The target is homoserine dehydrogenase from Pseudomonadota, possibly a single domain of it: MTVVKSVSIADIAIVGLGDVGTRFLEEMLRLKDRGIRIVSVAETEDTPGRRLAAEQGIPLKTLDEIVAKGHTVDVIFDLTGSLSLRRMLREKMIETGNRHTIIAPETMARLLWAVVTDEVLDDAGHVRGY

The starting binder is an antibody Fv: VH: QVQLVQSGAEVKKPGASVKVSCKASGYDFTDRAINWVRQATGQGLEWMGWIKPKNGKTGYAQKFQGRVTMTRNTSISTAYMELSSLRSEDTAVYYCARTLFPTRVDAFAYWGQGTTVTVSS VL: QSVLTQPPSVSAAPGQKVTISCSGSSSELVQAWISWYQQLPGTAPKLLIYDNNDRASGIPDRFSGSKSGTSATLGITGLQTGDEADYYCGTYLSRGKKENVFGGGTKLTVL

Heavy and light chain residues carry the prefixes H: and L:, target residues carry none, and numbering is sequential along each chain. The site spans a helix bearing T22, E26 and R30, another bearing P48, R51, L52 and E55, and loops around D33 and D118.

All structures and outcomes here are computed predictions, untested by experiment. Each variant is built on and compared with the reference, the best design so far.

## Variant 1: H:D31E and H:F101R

Predicted affinity falls with H:D31E and H:F101R. In the reference, H:D31 in CDR-H1 forms a salt bridge with R51, and H:F101 in CDR-H3 lies against E26 and L52. A longer acid or a charge beside the leucine might fit poorly, but the variant cannot be placed reliably.

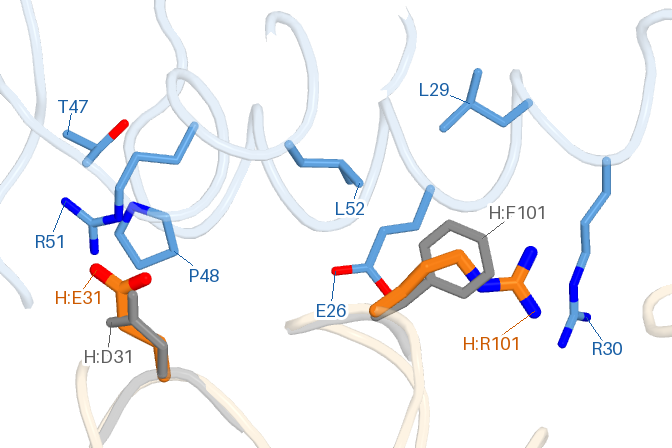
H:F101R and H:D31E overlaid on the reference pose near E26, R51 and L52, with old side chains gray, new ones orange and target residues blue. Dashes in these pictures mark polar contacts in a single prediction; the text goes by what most predictions agree on, which may be fewer bonds.

## Variant 2: L:Q31R

L:Q31R ranks lower than the reference. This CDR-L1 glutamine has no lasting contact with the target, and the arginine variant's pose is uncertain, so the contacts do not explain the result.

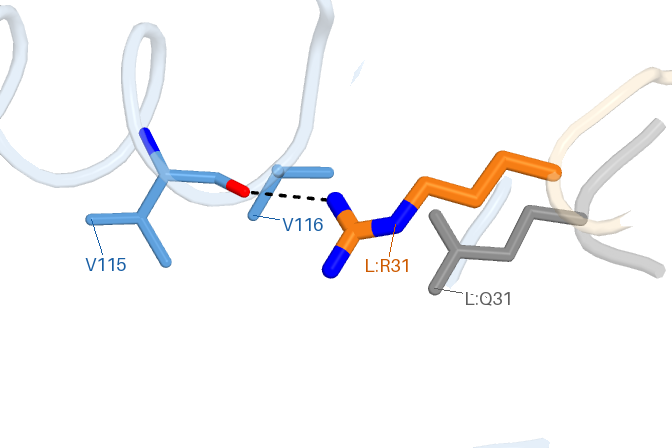
L:Q31R beside V115 and V116.

## Variant 3: H:R32N

H:R32N brings a predicted loss. The CDR-H1 arginine pairs with E55, a salt bridge that the shorter, neutral asparagine cannot make. No dependable pose emerges, which suggests that this charge pair helps locate the binder.

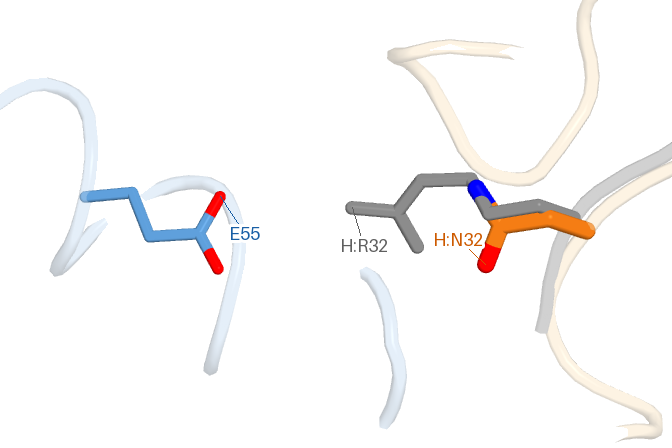
H:R32N beside E55.

## Variant 4: H:T103K and L:N53Y

The predicted effect of H:T103K with L:N53Y is negative. H:T103 nestles against T22, R23 and E26 and hydrogen-bonds to E26, while L:N53 in CDR-L2 hydrogen-bonds to D33. Either replacement may be too bulky, though the variant's binding geometry is unresolved.

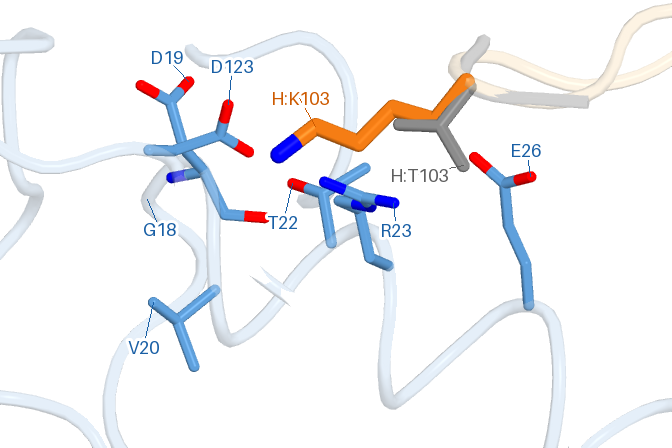
H:T103K overlaid on the reference pose near T22, R23 and E26.

## Variant 5: L:W33R

L:W33R is inferior by the score. The CDR-L1 tryptophan rests against R30, and aromatic rings make good partners for arginine. A second positive charge plausibly repels R30 instead, although there is no trustworthy pose to confirm it.

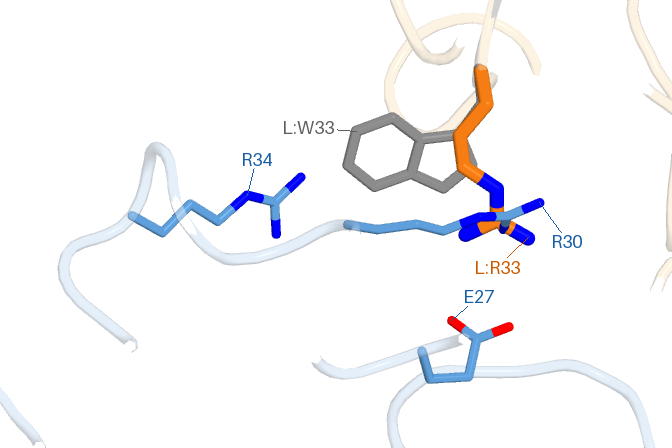
L:W33R overlaid on the reference pose near E27, R30 and R34.

## Variant 6: H:P102I and L:S94G

Combining H:P102I with L:S94G lowers predicted affinity. H:P102 spans both helices, touching T22, E26, P48 and L52, and L:S94 in CDR-L3 hydrogen-bonds to D118. The new complex is poorly defined. Losing proline's compact ring or serine's hydroxyl could be responsible.

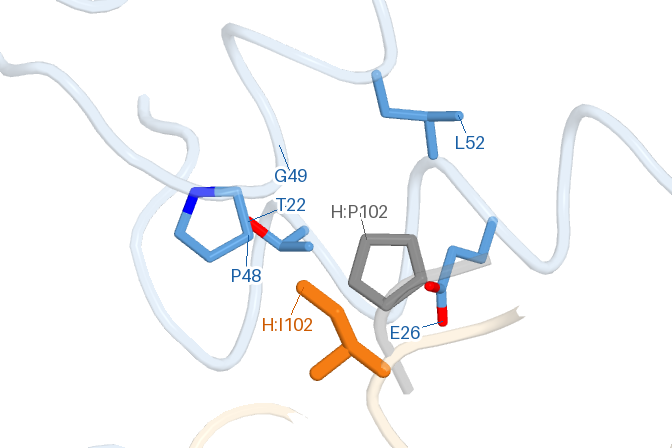
H:P102I among T22, E26, P48 and L52.

## Variant 7: H:D106W and L:R95Y

The variant carrying H:D106W and L:R95Y ranks lower. In the reference, H:D106 forms a salt bridge with R30 and L:R95 leans on D118. Each mutation removes a complementary charge, a possible cost, but the new contacts cannot be read with confidence.

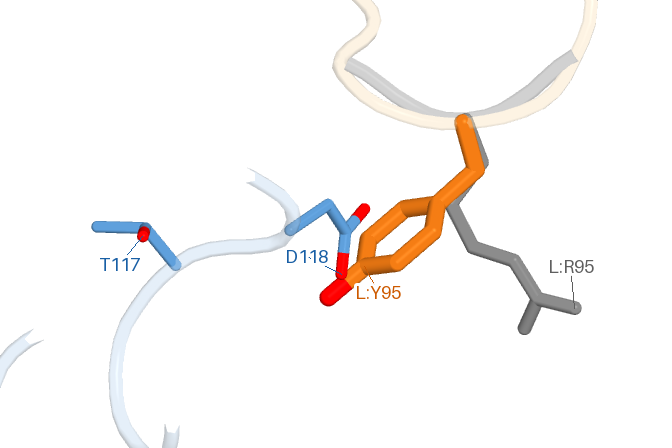
L:R95Y overlaid on the reference pose near T117 and D118.

## Variant 8: H:D28I

Predicted affinity rises with H:D28I. The CDR-H1 aspartate only grazes R51, whereas isoleucine packs against it. Arginine has a hydrocarbon stem as well as a charged tip, so close nonpolar contact may be worth more than a loosely placed acid.

Elsewhere, L:R95 gains a salt bridge with D118 and L:S94 loses its hydrogen bond. Unfavorable approaches of L:E28 to D118 and L:D54 to D33 also disappear. This variant becomes the reference.

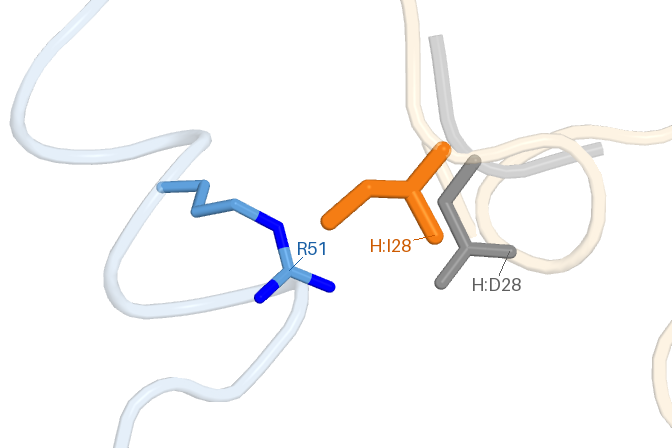
H:D28I beside R51.

## Variant 9: H:T103R and L:Y92K

H:T103R with L:Y92K produces a large predicted loss, and no reliable pose. L:Y92 merely brushes E119, while H:T103 is closely engaged with E26. As in variant 4, a long basic residue may not fit the threonine's space, but neither variant tests that alone.

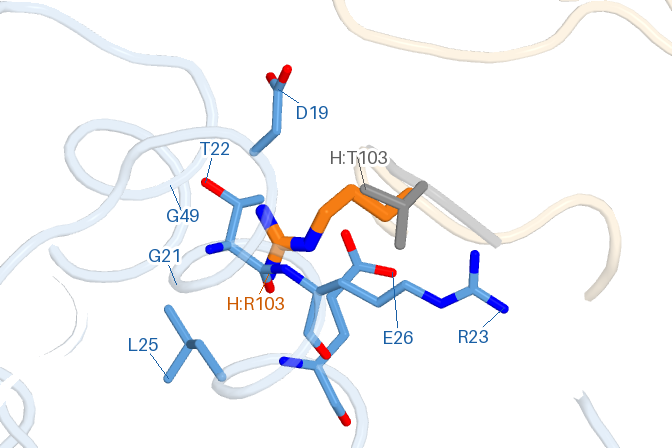
H:T103R overlaid on the reference pose near T22, R23 and E26.

## Variant 10: L:W33E and L:R95Y

Predicted affinity falls sharply with L:W33E and L:R95Y. The pair removes both the ring against R30 and the arginine bridging to D118. Glutamate could in principle pair with R30, but the model settles on no convincing arrangement.

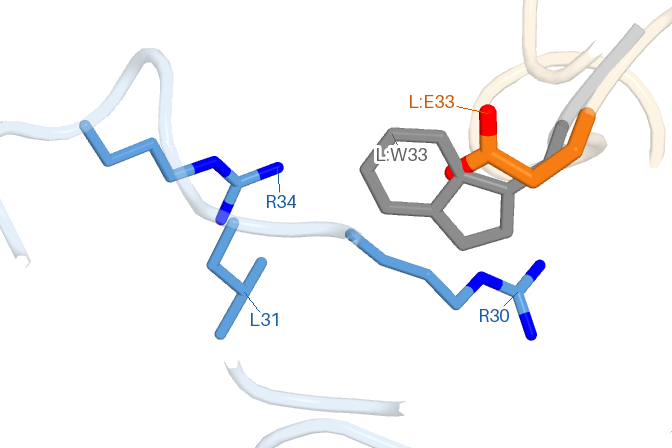
L:W33E near R30, L31 and R34.

## Variant 11: H:K54N and H:F101H

Together, H:K54N and H:F101H have a negative predicted effect. In CDR-H2, asparagine gives up the lysine's salt bridge with D19 and finds no stable partner. Histidine keeps the contacts with E26 and L52, but is smaller and more polar than phenylalanine. Either change could account for the loss.

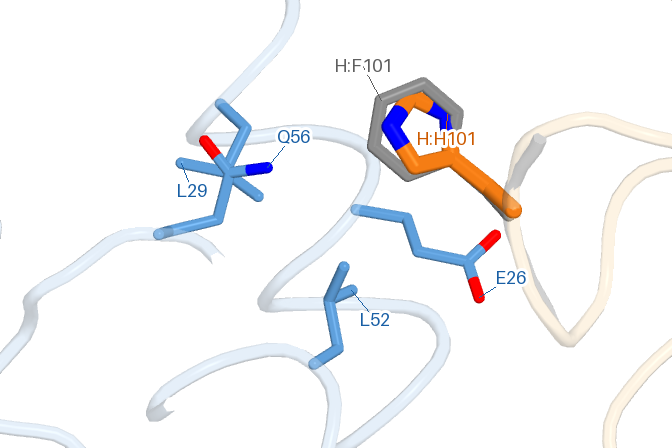
H:F101H near E26, L29, L52 and Q56.

## Variant 12: H:F101L and L:G96K

H:F101L plus L:G96K ranks far lower, leaving the binder's placement in doubt. Leucine is hydrophobic but lacks the flat ring that meets E26 and L52. L:G96 has no persistent target contact, though replacing a glycine could strain CDR-L3.

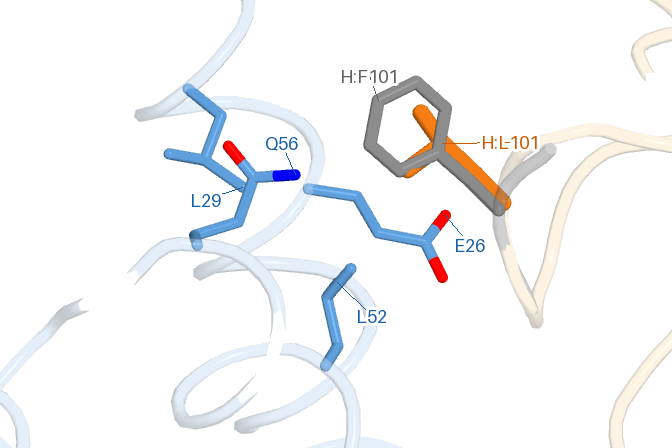
H:F101L near E26, L29, L52 and Q56.

## Variant 13: H:I28T and L:W33R

H:I28T with L:W33R is inferior by the score. Threonine still touches R51 and adds a hydrogen bond to it. L:R33 forms a salt bridge with E27 but sits near the positive R30. Elsewhere, L:Q31 reaches D118, while H:K54 loses D19 and H:R104 loses its packing and backbone hydrogen bond with E26. The new contacts apparently fail to offset the repulsion and these losses.

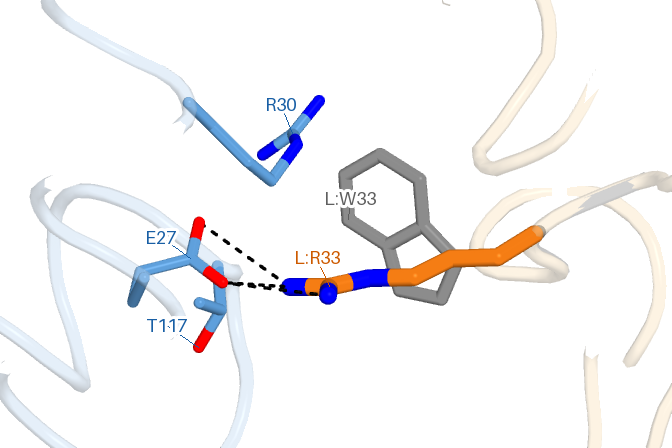
L:W33R near E27, R30 and T117, with the old binder overlaid on the new pose.

## Variant 14: H:P102Y

H:P102Y alone causes a large predicted loss. Proline fits between the two helices and restrains the CDR-H3 backbone, and the much larger tyrosine probably does neither. The variant has no credible pose to inspect.

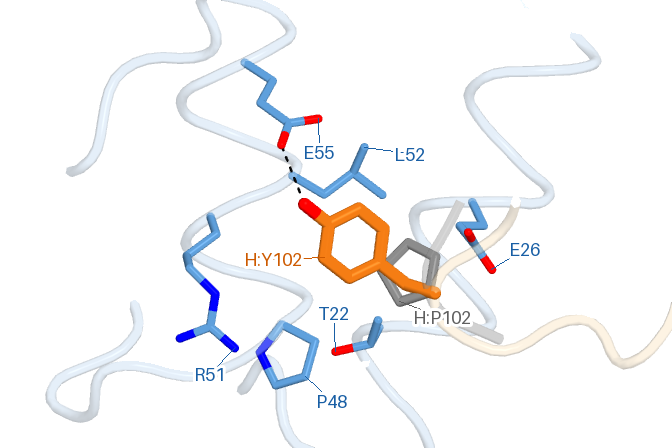
H:P102Y among T22, E26, P48 and L52.

## Variant 15: L:Q31R and L:D54Q

L:Q31R with L:D54Q yields a predicted gain and becomes the reference. Where glutamine had no steady partner, L:R31 hydrogen-bonds to the backbone of V115 and V116 and forms a salt bridge with D118. L:Q54 trades the aspartate's salt bridge with K32 for glancing contacts, and H:D106 loses its bridge to R30.

The arginine's contacts are a tempting explanation, yet L:Q31R alone ranks lower in variant 2. Its value may depend on L:D54Q or H:D28I.

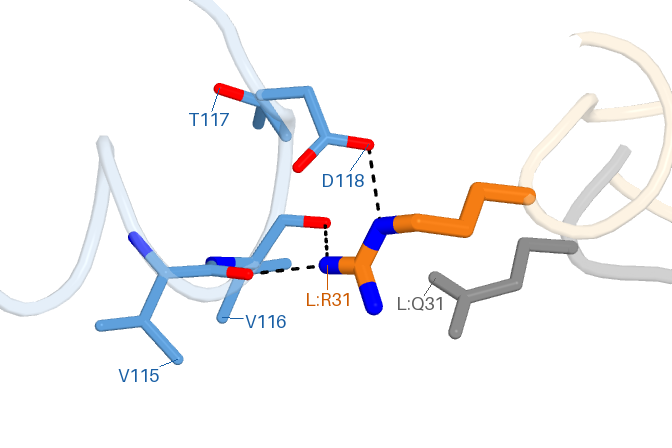
L:Q31R beside V115, V116, T117 and D118.

## Variant 16: H:D31G and L:Y92W

The predicted effect of H:D31G and L:Y92W is strongly negative. Glycine loses the aspartate's contact with P48 and its salt bridge with R51, and H:T103 slips off T22. L:W92 only skims E119, as tyrosine does. The contacts therefore point toward H:D31G, although it is not tested separately.

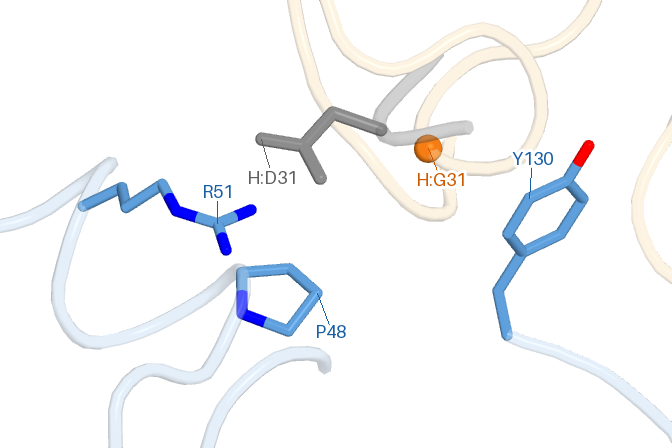
H:D31G near P48, R51 and Y130.

## Variant 17: H:F101Y and L:S94P

H:F101Y with L:S94P ranks higher, and both mutations are kept. Tyrosine retains E26 and L52 and also reaches L29. Proline touches D118 as well as the serine's partner E119, and may stiffen CDR-L3. L:W33 gains packing and a backbone hydrogen bond with V116, while L:R31 exchanges its bond to V116 for one to A114. The broader fit could stem from either mutation.

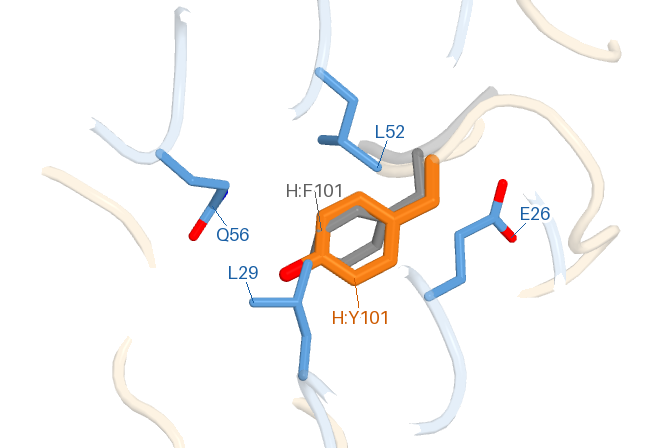
H:F101Y near E26, L29, L52 and Q56.

## The overall best design

Variant 17 ranks far higher than the start, and carries H:D28I, H:F101Y, L:Q31R, L:D54Q and L:S94P: VH: QVQLVQSGAEVKKPGASVKVSCKASGYIFTDRAINWVRQATGQGLEWMGWIKPKNGKTGYAQKFQGRVTMTRNTSISTAYMELSSLRSEDTAVYYCARTLYPTRVDAFAYWGQGTTVTVSS VL: QSVLTQPPSVSAAPGQKVTISCSGSSSELVRAWISWYQQLPGTAPKLLIYDNNQRASGIPDRFSGSKSGTSATLGITGLQTGDEADYYCGTYLPRGKKENVFGGGTKLTVL

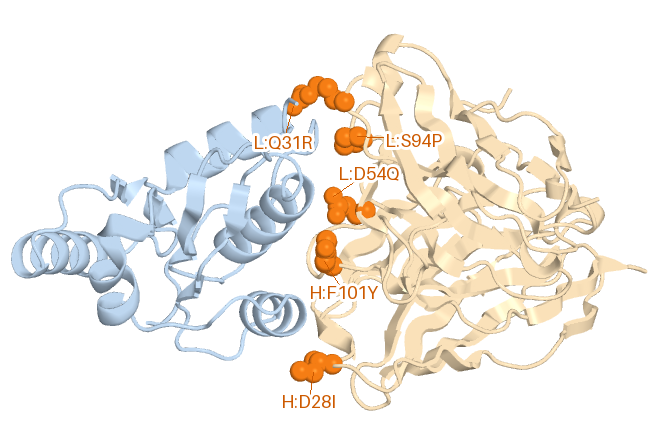
The final complex, with the target pale blue, the binder pale orange and side chains that differ from the start as orange spheres.

## What this target wants

The predictions favor a CDR-H3 fitted closely to the two helices: a six-membered aromatic ring at H:101, proline at H:102, and a small hydrogen-bonding threonine at H:103 facing E26. In CDR-H1, they favor nonpolar H:I28 and acidic H:D31 around R51, with basic H:R32 opposite E55.

On the light chain, the preferred design meets R30 with aromatic L:W33 and acidic L:D51, and surrounds D118 with L:R31, L:P94 and L:R95. Support for L:R31, L:Q54, L:P94 and H:Y101 comes only from paired mutations.

The predictions disfavor a bulky residue at H:102, a charge at L:33 and removal of the arginine at H:32. With less certainty, since other mutations accompany them, they also argue against long basic residues at H:103 and replacements for H:D31.